# Antibody Fv against a Bacteroidales anti-sigma factor antagonist: substitution log

The surface covered here was formed mostly by two helical stretches of the target. One ran from Ser55 to Arg69 and offered Leu58, Ile62 and Leu65 between the basic residues Arg59, Lys66 and Arg69. The other ran from Asp89 to Leu96 and brought Phe93, Lys95 and Leu96, with Phe97 and Asn98 just beyond. It was a greasy patch ringed by positive charge. The target was an anti-sigma factor antagonist from Bacteroidales, possibly one domain of the full protein.

Every structure and binding outcome on this page was computed; none was measured at the bench.

Target sequence: MEIEILKEDNKLRIIPKGRLDTSAATEFDSKVASAGEKIDTDVEIDCHELEYISSSGLRSFISILKKARENDKKVTVNGLTPQLKSIFDMTGFSKLFNI

The starting binder was an antibody Fv. Residues are numbered sequentially along each chain, not by an antibody scheme. In each round, substitutions were made on the reference, meaning the best design so far.

Starting design (VH and VL): VH: DVHLQESGPGLVKPSQSLSLTCYVTGYYPIIPALHTWIRQFPGNKLEWMGYIIQFDIDFYNPSLKNRISITRDTSKNQFFLKLNSVTAEDTASYYCAAEFRLGEKVEHYWGQGTTLTVSS VL: QIVLTQSPAIMSASPGEKVTLTCSASSTISPTKFYWYQQKPGSSPKLWIYSASNLASGVPARFSGSGSGTSYSLTISSLEAEDGASYFCHQTTYTTETFGGGTKLEIK

Modelled complex:
């Protein structure tokens, strides 16, 4: 699991790569927290290289969303494979994010 | 077809808690994406109260924070509303609703509603 | 919290007329997060239009929806007596949801 985080003037860009399983979710959360204690910009989670996401990974996305909403910022999720998009639809996550 | 039915006490005294149960029955091939509570006041105004999605992740109307809790038991196809410290202003018809997502198709089912009166 | 305004609260029209109901928002809403509900007396609200322009199952083709940004509308091309109901707009942008105050459409 590789994670790239890019801080831009008006956007935080988070790029998970590979498999966001239970153990990888802990590392993902730690790296996102290290990028800043609060989320005061809009967030883009770029999933073009994301192959798999576990329930723990989904919770990590929700943690980002809740932090962003504290400052009225929105989270966009893009690049989901059709299989991952279906998971987001069925779990209700598509309602929460700009997809 | 899917059917939702609210069940609750009908009458609650001020300062007490109300508890409602939503029973989900009928045929559907998947678990609903969202379980939602909505209420309608006298005069027909609708208010979204909150919803719960997969992994028991919940979101609430800020006007109800600290008073509301939504939970569910998917093994029994039931979900629940608890609203604490009620006042006469909480008198309303209470609806449960479920949203199903199959690909791009979205289906919403609402219960028929149950009236709850807060009176001393 | 996004405020949805529907005005007037009561509207009257005759069968055969074209009717347009409007909903304005206090801030921008994505059309994919915008809905219309129909409610008849004694019944629960029913999803009527989703994603601003898509008709829910069983909704007659005389209904249409449109809009973007802060301005949305529901149109009935030729009013029928069965269309008398209250219509509510609804938005789910972000994690919170709001409804408009509703417009009661009376036939005559």
């Amino acid at each position: 699991m590789e994670i790239e985080i890019l801080k831009e003037d008006n956007k935080l860009r988070i790029i998970p790569k590979g498999r966001l399983d239970t153990s990888a979710a802990t590392e993902f959360d730690s790296k996102v927290a290290s990028a800043g204690e609060k989320i005061d910009t809009d967030v883009e989670i770029d999933c073009h290289e994301l192959e798999y996401i576990s329930s723990s990974g989904l919770r990590s996305f929700i943690s980002i969303l809740k932090k962003a909403r504290e400052n009225d910022k929105k989270v966009t999720v893009n690049g989901l494979t059709p299989q991952l998009k279906s998971i987001f639809d069925m779990t209700g996550f598509s309602k929460l994010f700009n997809i | 077809d899917v059917h939702l039915q609210e069940s609750g006490p009908g009458l609650v005294k001020p300062s007490q808690s109300l508890s409602l149960t939503c029973y989900v029955t009928g045929y559907y091939p998947i678990i609903p994406a969202l379980h939602t509570w909505i209420r309608q006041f006298p005069g027909n105004k609708l208010e979204w109260m909150g919803y719960i999605i997969q992994f028991d992740i919940d979101f609430y109307n800020p006007s109800l924070k600290n008073r509301i809790s939504i939970t569910r038991d998917t093994s029994k196809n039931q979900f629940f509303l608890k609203l604490n410290s009620v006042t006469a202003e909480d008198t309303a018809s209470y609806y449960c609703a479920a949203e199903f997502r199959l690909g791009e198709k979205v289906e919403h089912y609402w219960g028929q509603g149950t009236t709850l009166t807060v009176s001393s | 919290q996004i405020v949805l305004t529907q005005s007037p609260a009561i509207m009257s029209a005759s069968p055969g007329e074209k009717v347009t109901l409007t909903c304005s928002a206090s801030s921008t809403i994505s059309p994919t997060k915008f809905y219309w509900y129909q409610q008849k007396p004694g019944s629960s609200p029913k999803l009527w239009i989703y994603s601003a322009s898509n008709l829910a199952s069983g909704v007659p083709a005389r209904f249409s929806g449109s809009g973007s940004g802060t301005s949305y509308s529901l149109t009935i091309s030729s009013l029928e007596a069965e269309d008398g109901a209250s219509y509510f707009c609804h938005q789910t942008t972000y994690t919170t949801e709001t409804f408009g105050g509703g417009t009661k459409l009376e036939i005559k």

## 1. VH Pro32Arg

Pro32, in CDR-H1, made no steady contact with the target. The substitution put a long, charged side chain there.

So here's the deal with the Pro32Arg variant: it was predicted to bind the target far better, and it became the reference. The Arg32 side chain hydrogen-bonded to the backbone of target Met90 and packed against that residue. Proline's side chain cannot hydrogen-bond, so this new polar contact probably contributed.

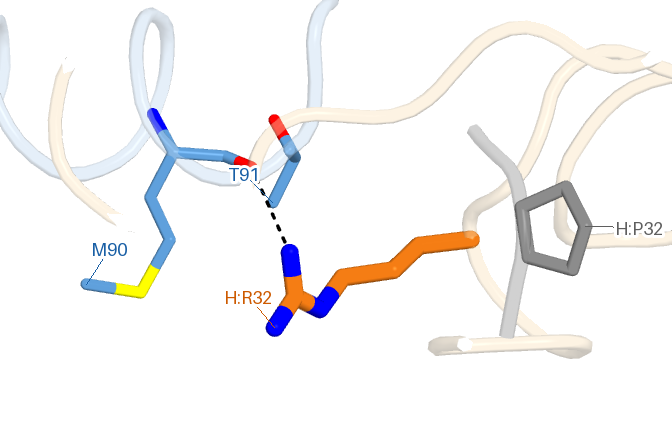
VH Pro32Arg near target Met90 and Thr91, with the old side chain in gray, the new one in orange, target residues in blue, and the old binder laid onto the new pose. Throughout, dashed lines are the polar contacts of just the one model drawn; the description keeps to bonds found in a majority of the models.

## 2. VH Phe59Leu / VL Tyr94Thr

Phe59, in CDR-H2, packed on target Leu65 and Lys66. Tyr94, in CDR-L3, packed on Lys74 and Asn98, while its backbone hydrogen-bonded to Arg69. Both aromatic residues were replaced by smaller ones.

Annotation // Phe59Leu/Tyr94Thr // predicted to be a much worse binder. The reference stayed as it was. Leu59 still reached Lys66 and also touched Leu96, but Thr94 had no steady contact. The loss of aromatic bulk probably hurt, though the pair does not show which position mattered more.

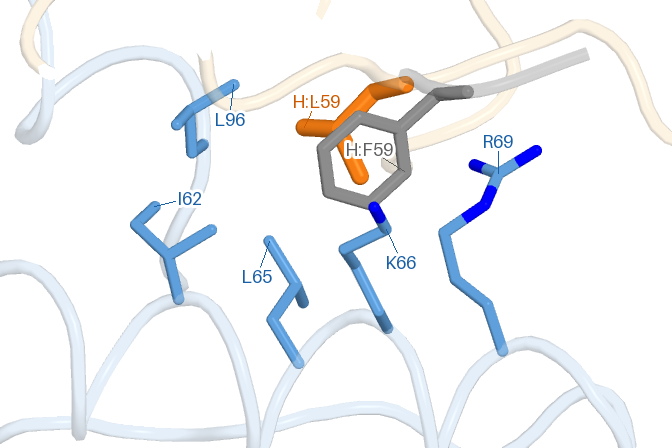
VH Phe59Leu with target Ile62, Leu65, Lys66, Arg69 and Leu96.

## 3. VH Leu34His / VL Tyr94Asn

Leu34, in CDR-H1, packed on target Lys95. VL Tyr94 had the same contacts as in the previous round.

Leu34His/Tyr94Asn was a predicted gain for binding, and the pair was carried forward. The His34 side chain hydrogen-bonded to the backbone of Thr91 and packed on Gly92 and Leu96. Asn94 kept the backbone bond to Arg69 and the packing on Lys74, but no longer packed on Asn98. Histidine's added polarity may have helped; the two effects were not separated.

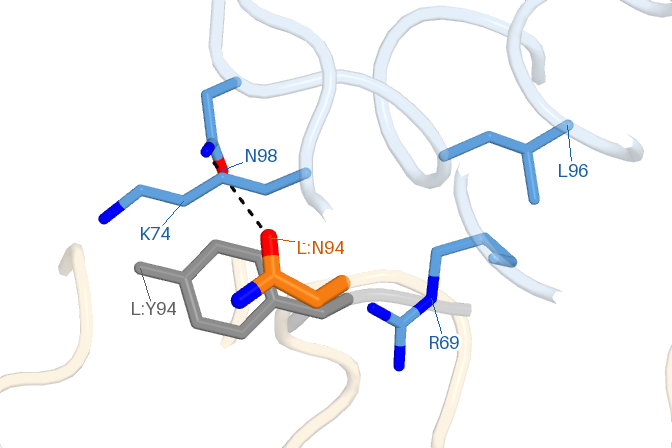
VL Tyr94Asn with target Arg69, Lys74, Leu96 and Asn98.

## 4. VH Phe55Leu / VL Thr95Gln

Phe55, in CDR-H2, packed on target Ser55, Leu58, Arg59 and Phe93. Thr95, in CDR-L3, packed on Leu65, Arg69 and Leu96 and hydrogen-bonded to Arg69.

Logged Phe55Leu/Thr95Gln. Predicted affinity for the target: much worsened, so neither substitution was kept. Leu55 lost Phe93, while its backbone bonded to Arg59. Gln95 kept the old threonine contacts and added a bond to the backbone of Leu96. The missing aromatic contact with Phe93 is the likelier culprit, but the round cannot prove it.

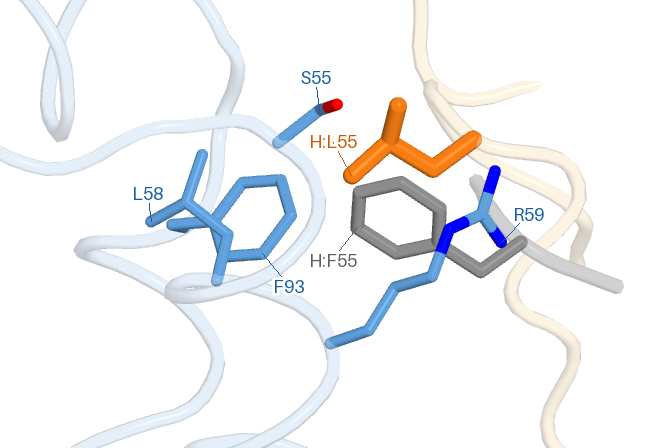
VH Phe55Leu with target Ser55, Leu58, Arg59 and Phe93.

## 5. VH Phe59Val

Phe59 was tested alone this time. It still packed on target Leu65 and Lys66.

In the model, Phe59Val rendered the binder far less sticky toward the target, and phenylalanine stayed. Val59 only grazed Arg69 and Leu96, and nearby His34 lost its bond to Thr91. Valine was probably too small to fill the space.

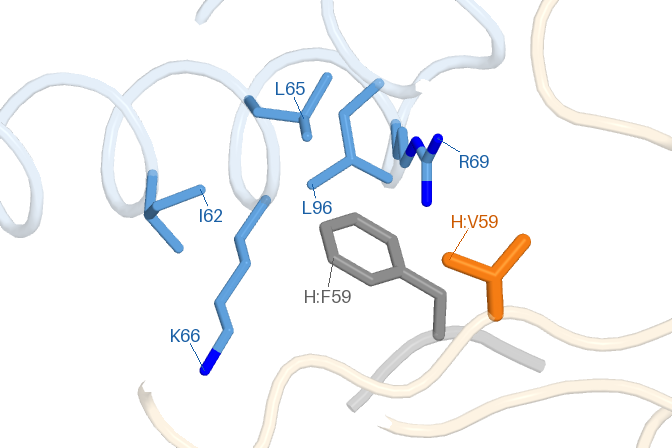
VH Phe59Val with target Ile62, Leu65, Lys66, Arg69 and Leu96.

## 6. VH Gln54Leu / VL Thr95Asp

Gln54, in CDR-H2, packed on target Phe93. VL Thr95 touched Leu65, Arg69 and Leu96, with a hydrogen bond to Arg69.

Gln54Leu/Thr95Asp yielded a binder that, compared to the reference, was predicted to grip the target far less firmly. It was dropped. Leu54 kept Phe93 and added Thr91, and Asp95 formed a salt bridge with Arg69 but left Leu65 and Leu96. Charge pairing perhaps did not make up for that lost packing.

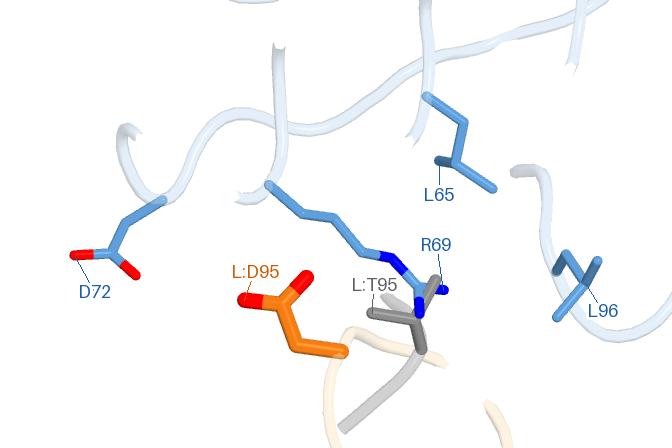
VL Thr95Asp with target Leu65, Arg69, Asp72 and Leu96.

## 7. VH Arg101Lys / VL Thr95Ser

Arg101, in CDR-H3, packed on target Asp89 and Met90. VL Thr95 had its usual contacts with Leu65, Arg69 and Leu96.

So here's the deal with the Arg101Lys/Thr95Ser variant: it was predicted to bind the target worse, and the reference did not change. Lys101 made only fleeting contact with Asp89 and Met90, as did Ser95 with Arg69 and Asp72. Serine lacks threonine's methyl group, which may explain part of the weaker packing.

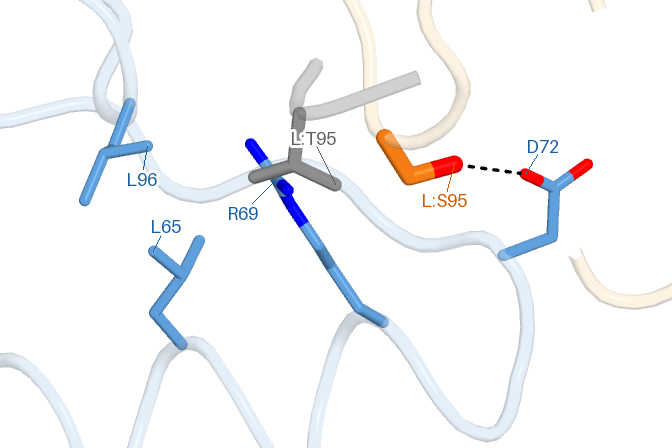
VL Thr95Ser with target Leu65, Arg69, Asp72 and Leu96.

## 8. VH Tyr51Phe / VH Gly103Leu

Tyr51, in CDR-H2, packed on target Leu96. Gly103, in CDR-H3, had no steady contact.

Annotation // Tyr51Phe/Gly103Leu // predicted to be a better binder. Both substitutions entered the reference. Phe51 held the same place on Leu96, and Leu103 brushed Met90. A less polar residue beside Leu96 may have suited the site, but credit cannot be divided between the two.

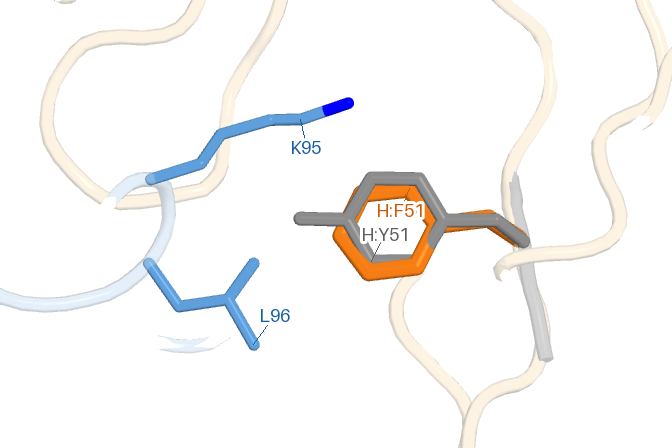
VH Tyr51Phe with target Lys95 and Leu96.

## 9. VH Tyr28Ser / VL Thr95Gly

Tyr28, in CDR-H1, had no steady target contact. VL Thr95 still packed on Leu65, Arg69 and Leu96 and bonded to Arg69.

Tyr28Ser/Thr95Gly was a large predicted loss for binding, and it was not kept. Ser28 touched nothing steadily. Gly95 retained only a backbone-to-backbone bond with Leu96, and Arg32 lost its bond to Met90. With no side chain, glycine could not replace threonine's contacts, a plausible part of the loss.

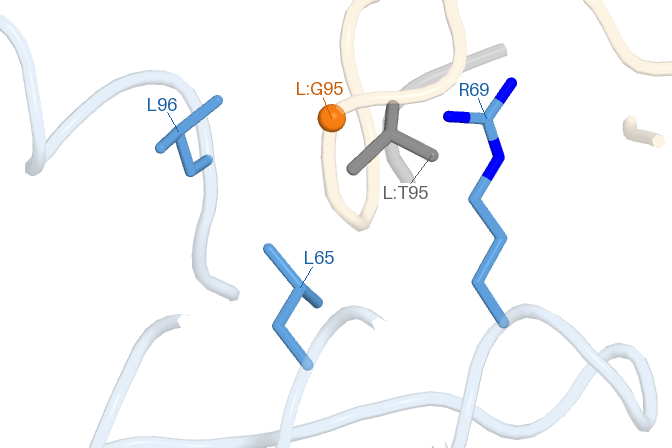
VL Thr95Gly with target Leu65, Arg69 and Leu96.

## 10. VH Arg32Phe

Arg32 packed on target Met90 and hydrogen-bonded to its backbone. Phenylalanine was tried there alone.

Logged Arg32Phe. Predicted affinity for the target: worsened. Arginine stayed. Phe32 packed on Thr91 instead, and its side chain could not hydrogen-bond to Met90, which probably accounts for some of the drop.

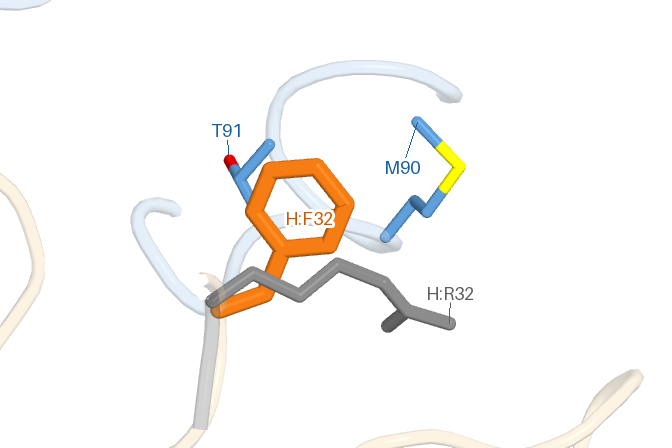
VH Arg32Phe with target Met90 and Thr91.

## 11. VH Gln54Tyr / VH Phe100Leu

Gln54 packed on target Phe93. Phe100, in CDR-H3, made no steady contact.

In the model, Gln54Tyr/Phe100Leu rendered the binder far less sticky toward the target, so the reference stood. Tyr54 kept Phe93 and added Thr91, while Leu100 touched nothing steadily. Phe59 and VL Thr95 no longer packed on Arg69, but the contacts do not readily explain so large a drop.

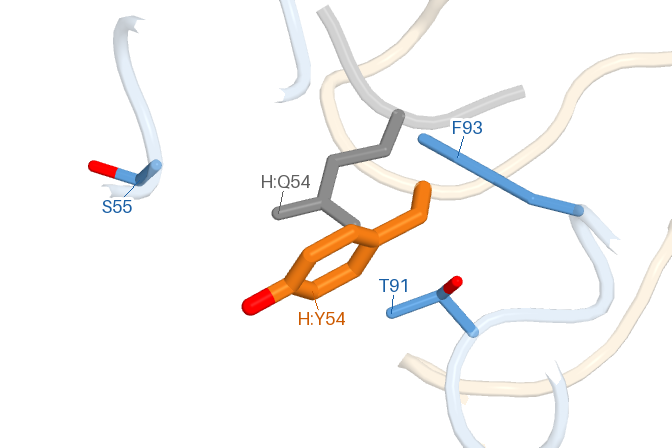
VH Gln54Tyr with target Ser55, Thr91 and Phe93.

## 12. VH Phe55Ile

Phe55 packed on target Leu58, Arg59 and Phe93. This round changed it alone.

Phe55Ile yielded a binder that, compared to the reference, was predicted to grip the target far less firmly. It was rejected. Ile55 packed only on Arg59, with a backbone bond to the same residue. Losing the aromatic ring's contacts with Leu58 and Phe93 is the likely reason.

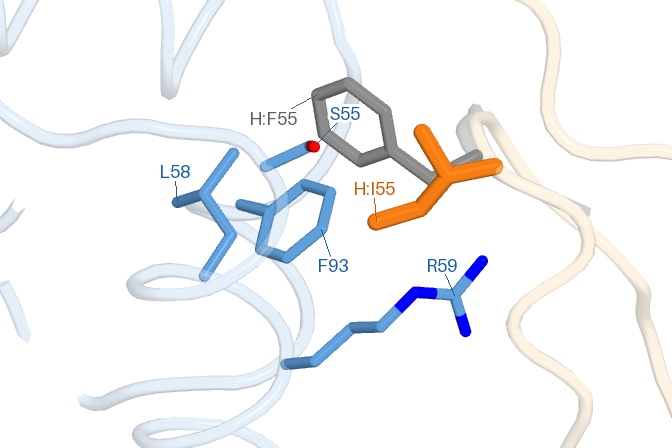
VH Phe55Ile with target Ser55, Leu58, Arg59 and Phe93, the old binder laid onto the new pose.

## 13. VH Phe55Tyr / VL Thr95Gln

Phe55 again started on target Leu58, Arg59 and Phe93, and VL Thr95 on Leu65, Arg69 and Leu96.

So here's the deal with the Phe55Tyr/Thr95Gln variant: it was predicted to bind the target far worse, and nothing was carried forward. Tyr55 kept all three packing contacts and gained hydrogen bonds to Ser55. Gln95 bonded to the backbone of Leu96 but lost Arg69. That lost contact may have contributed, though tyrosine's own effect remains unclear.

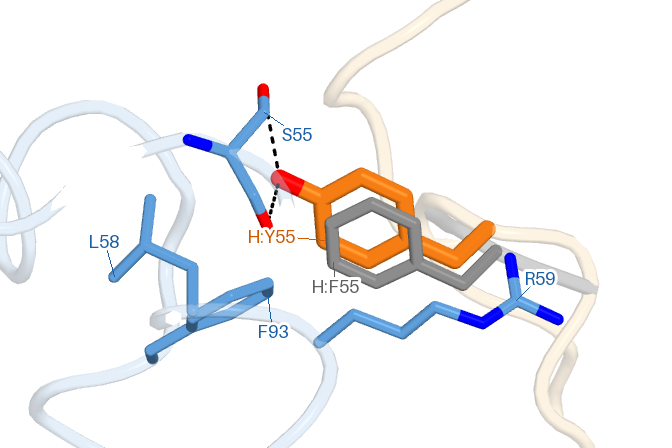
VH Phe55Tyr with target Ser55, Leu58, Arg59 and Phe93.

## 14. VH Gln54Tyr / VH Phe55Ile

These neighbours in CDR-H2 both packed on target Phe93; Phe55 also covered Leu58 and Arg59.

Annotation // Gln54Tyr/Phe55Ile // predicted to be a much worse binder. The reference was unchanged. Tyr54 touched Thr91 and Phe93, and Ile55 packed on Ser55, Arg59 and Phe93 but not Leu58. Isoleucine's smaller, non-aromatic side chain probably contributed, as it had fared badly alone.

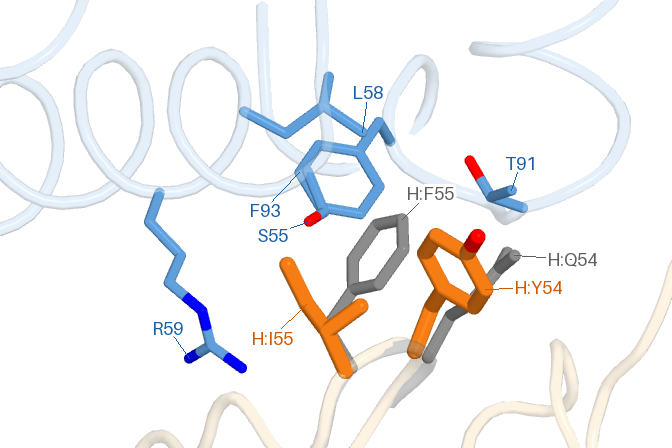
VH Gln54Tyr and Phe55Ile with target Ser55, Leu58, Arg59, Thr91 and Phe93, the old binder laid onto the new pose.

## 15. VH His34Ser / VH Glu99Trp

His34 hydrogen-bonded to the backbone of target Thr91 and packed on Gly92 and Leu96. Glu99, in CDR-H3, formed a salt bridge with Lys95.

His34Ser/Glu99Trp was a large predicted loss for binding, and both changes were discarded. Ser34 bonded to Lys95 instead, while Trp99 packed on Lys95 without a salt bridge. Removing a negative charge opposite lysine probably hurt, but serine's share is unknown.

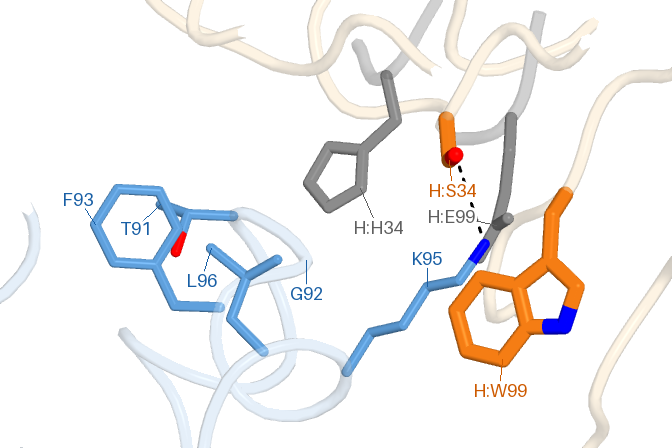
VH His34Ser and Glu99Trp with target Thr91, Gly92, Phe93, Lys95 and Leu96.

## Final design

The best design overall was the reference set in round 8. It carried Pro32Arg, Leu34His, Tyr51Phe and Gly103Leu in VH and Tyr94Asn in VL, and it was predicted to bind far better than the start.

Final design (VH and VL): VH: DVHLQESGPGLVKPSQSLSLTCYVTGYYPIIRAHHTWIRQFPGNKLEWMGFIIQFDIDFYNPSLKNRISITRDTSKNQFFLKLNSVTAEDTASYYCAAEFRLLEKVEHYWGQGTTLTVSS VL: QIVLTQSPAIMSASPGEKVTLTCSASSTISPTKFYWYQQKPGSSPKLWIYSASNLASGVPARFSGSGSGTSYSLTISSLEAEDGASYFCHQTTNTTETFGGGTKLEIK

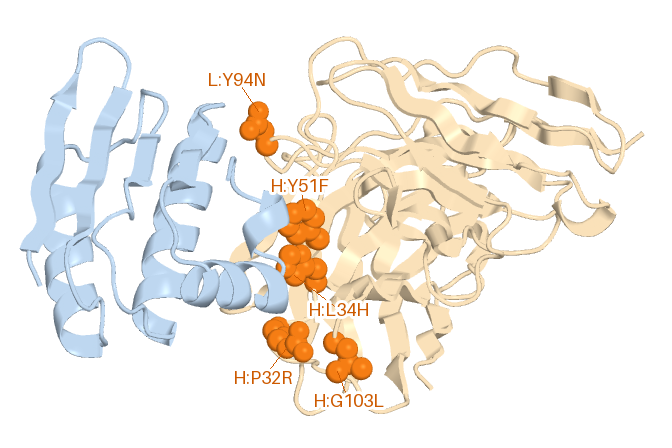
The whole final complex, with the target in pale blue, the binder in pale orange, and side chains that differ from the start as orange spheres.

## What this target wants from a binder

The predictions favored an aromatic CDR-H2 over the greasy patch. Phenylalanine at VH 59 and 55 was the firmest lesson, since Val59 and Ile55 each failed alone. Tyr55 also did badly, but only alongside a VL change, so the case against its hydroxyl is open. Phe51 on Leu96 looked favorable, with credit shared with Leu103.

In CDR-H1, the predictions favored arginine at VH 32, able to hydrogen-bond to the backbone of Met90; proline and phenylalanine both ranked lower in direct comparisons. His34 looked useful, but was only ever tested in pairs.

Around the basic rim, an acidic residue at VH 99 facing Lys95 seemed worth keeping. VL Thr95, small yet able to both pack and hydrogen-bond, outlasted glutamine, aspartate, serine and glycine, though always in paired tests. VL Asn94 was kept, whereas Thr94 lost its contacts. Gln54 was best left alone, since leucine and tyrosine appeared only in losing pairs.

The main things to avoid were shrinking the CDR-H2 aromatics and assuming that an added contact means tighter binding: several variants gained bonds or packing and were still predicted to bind far worse.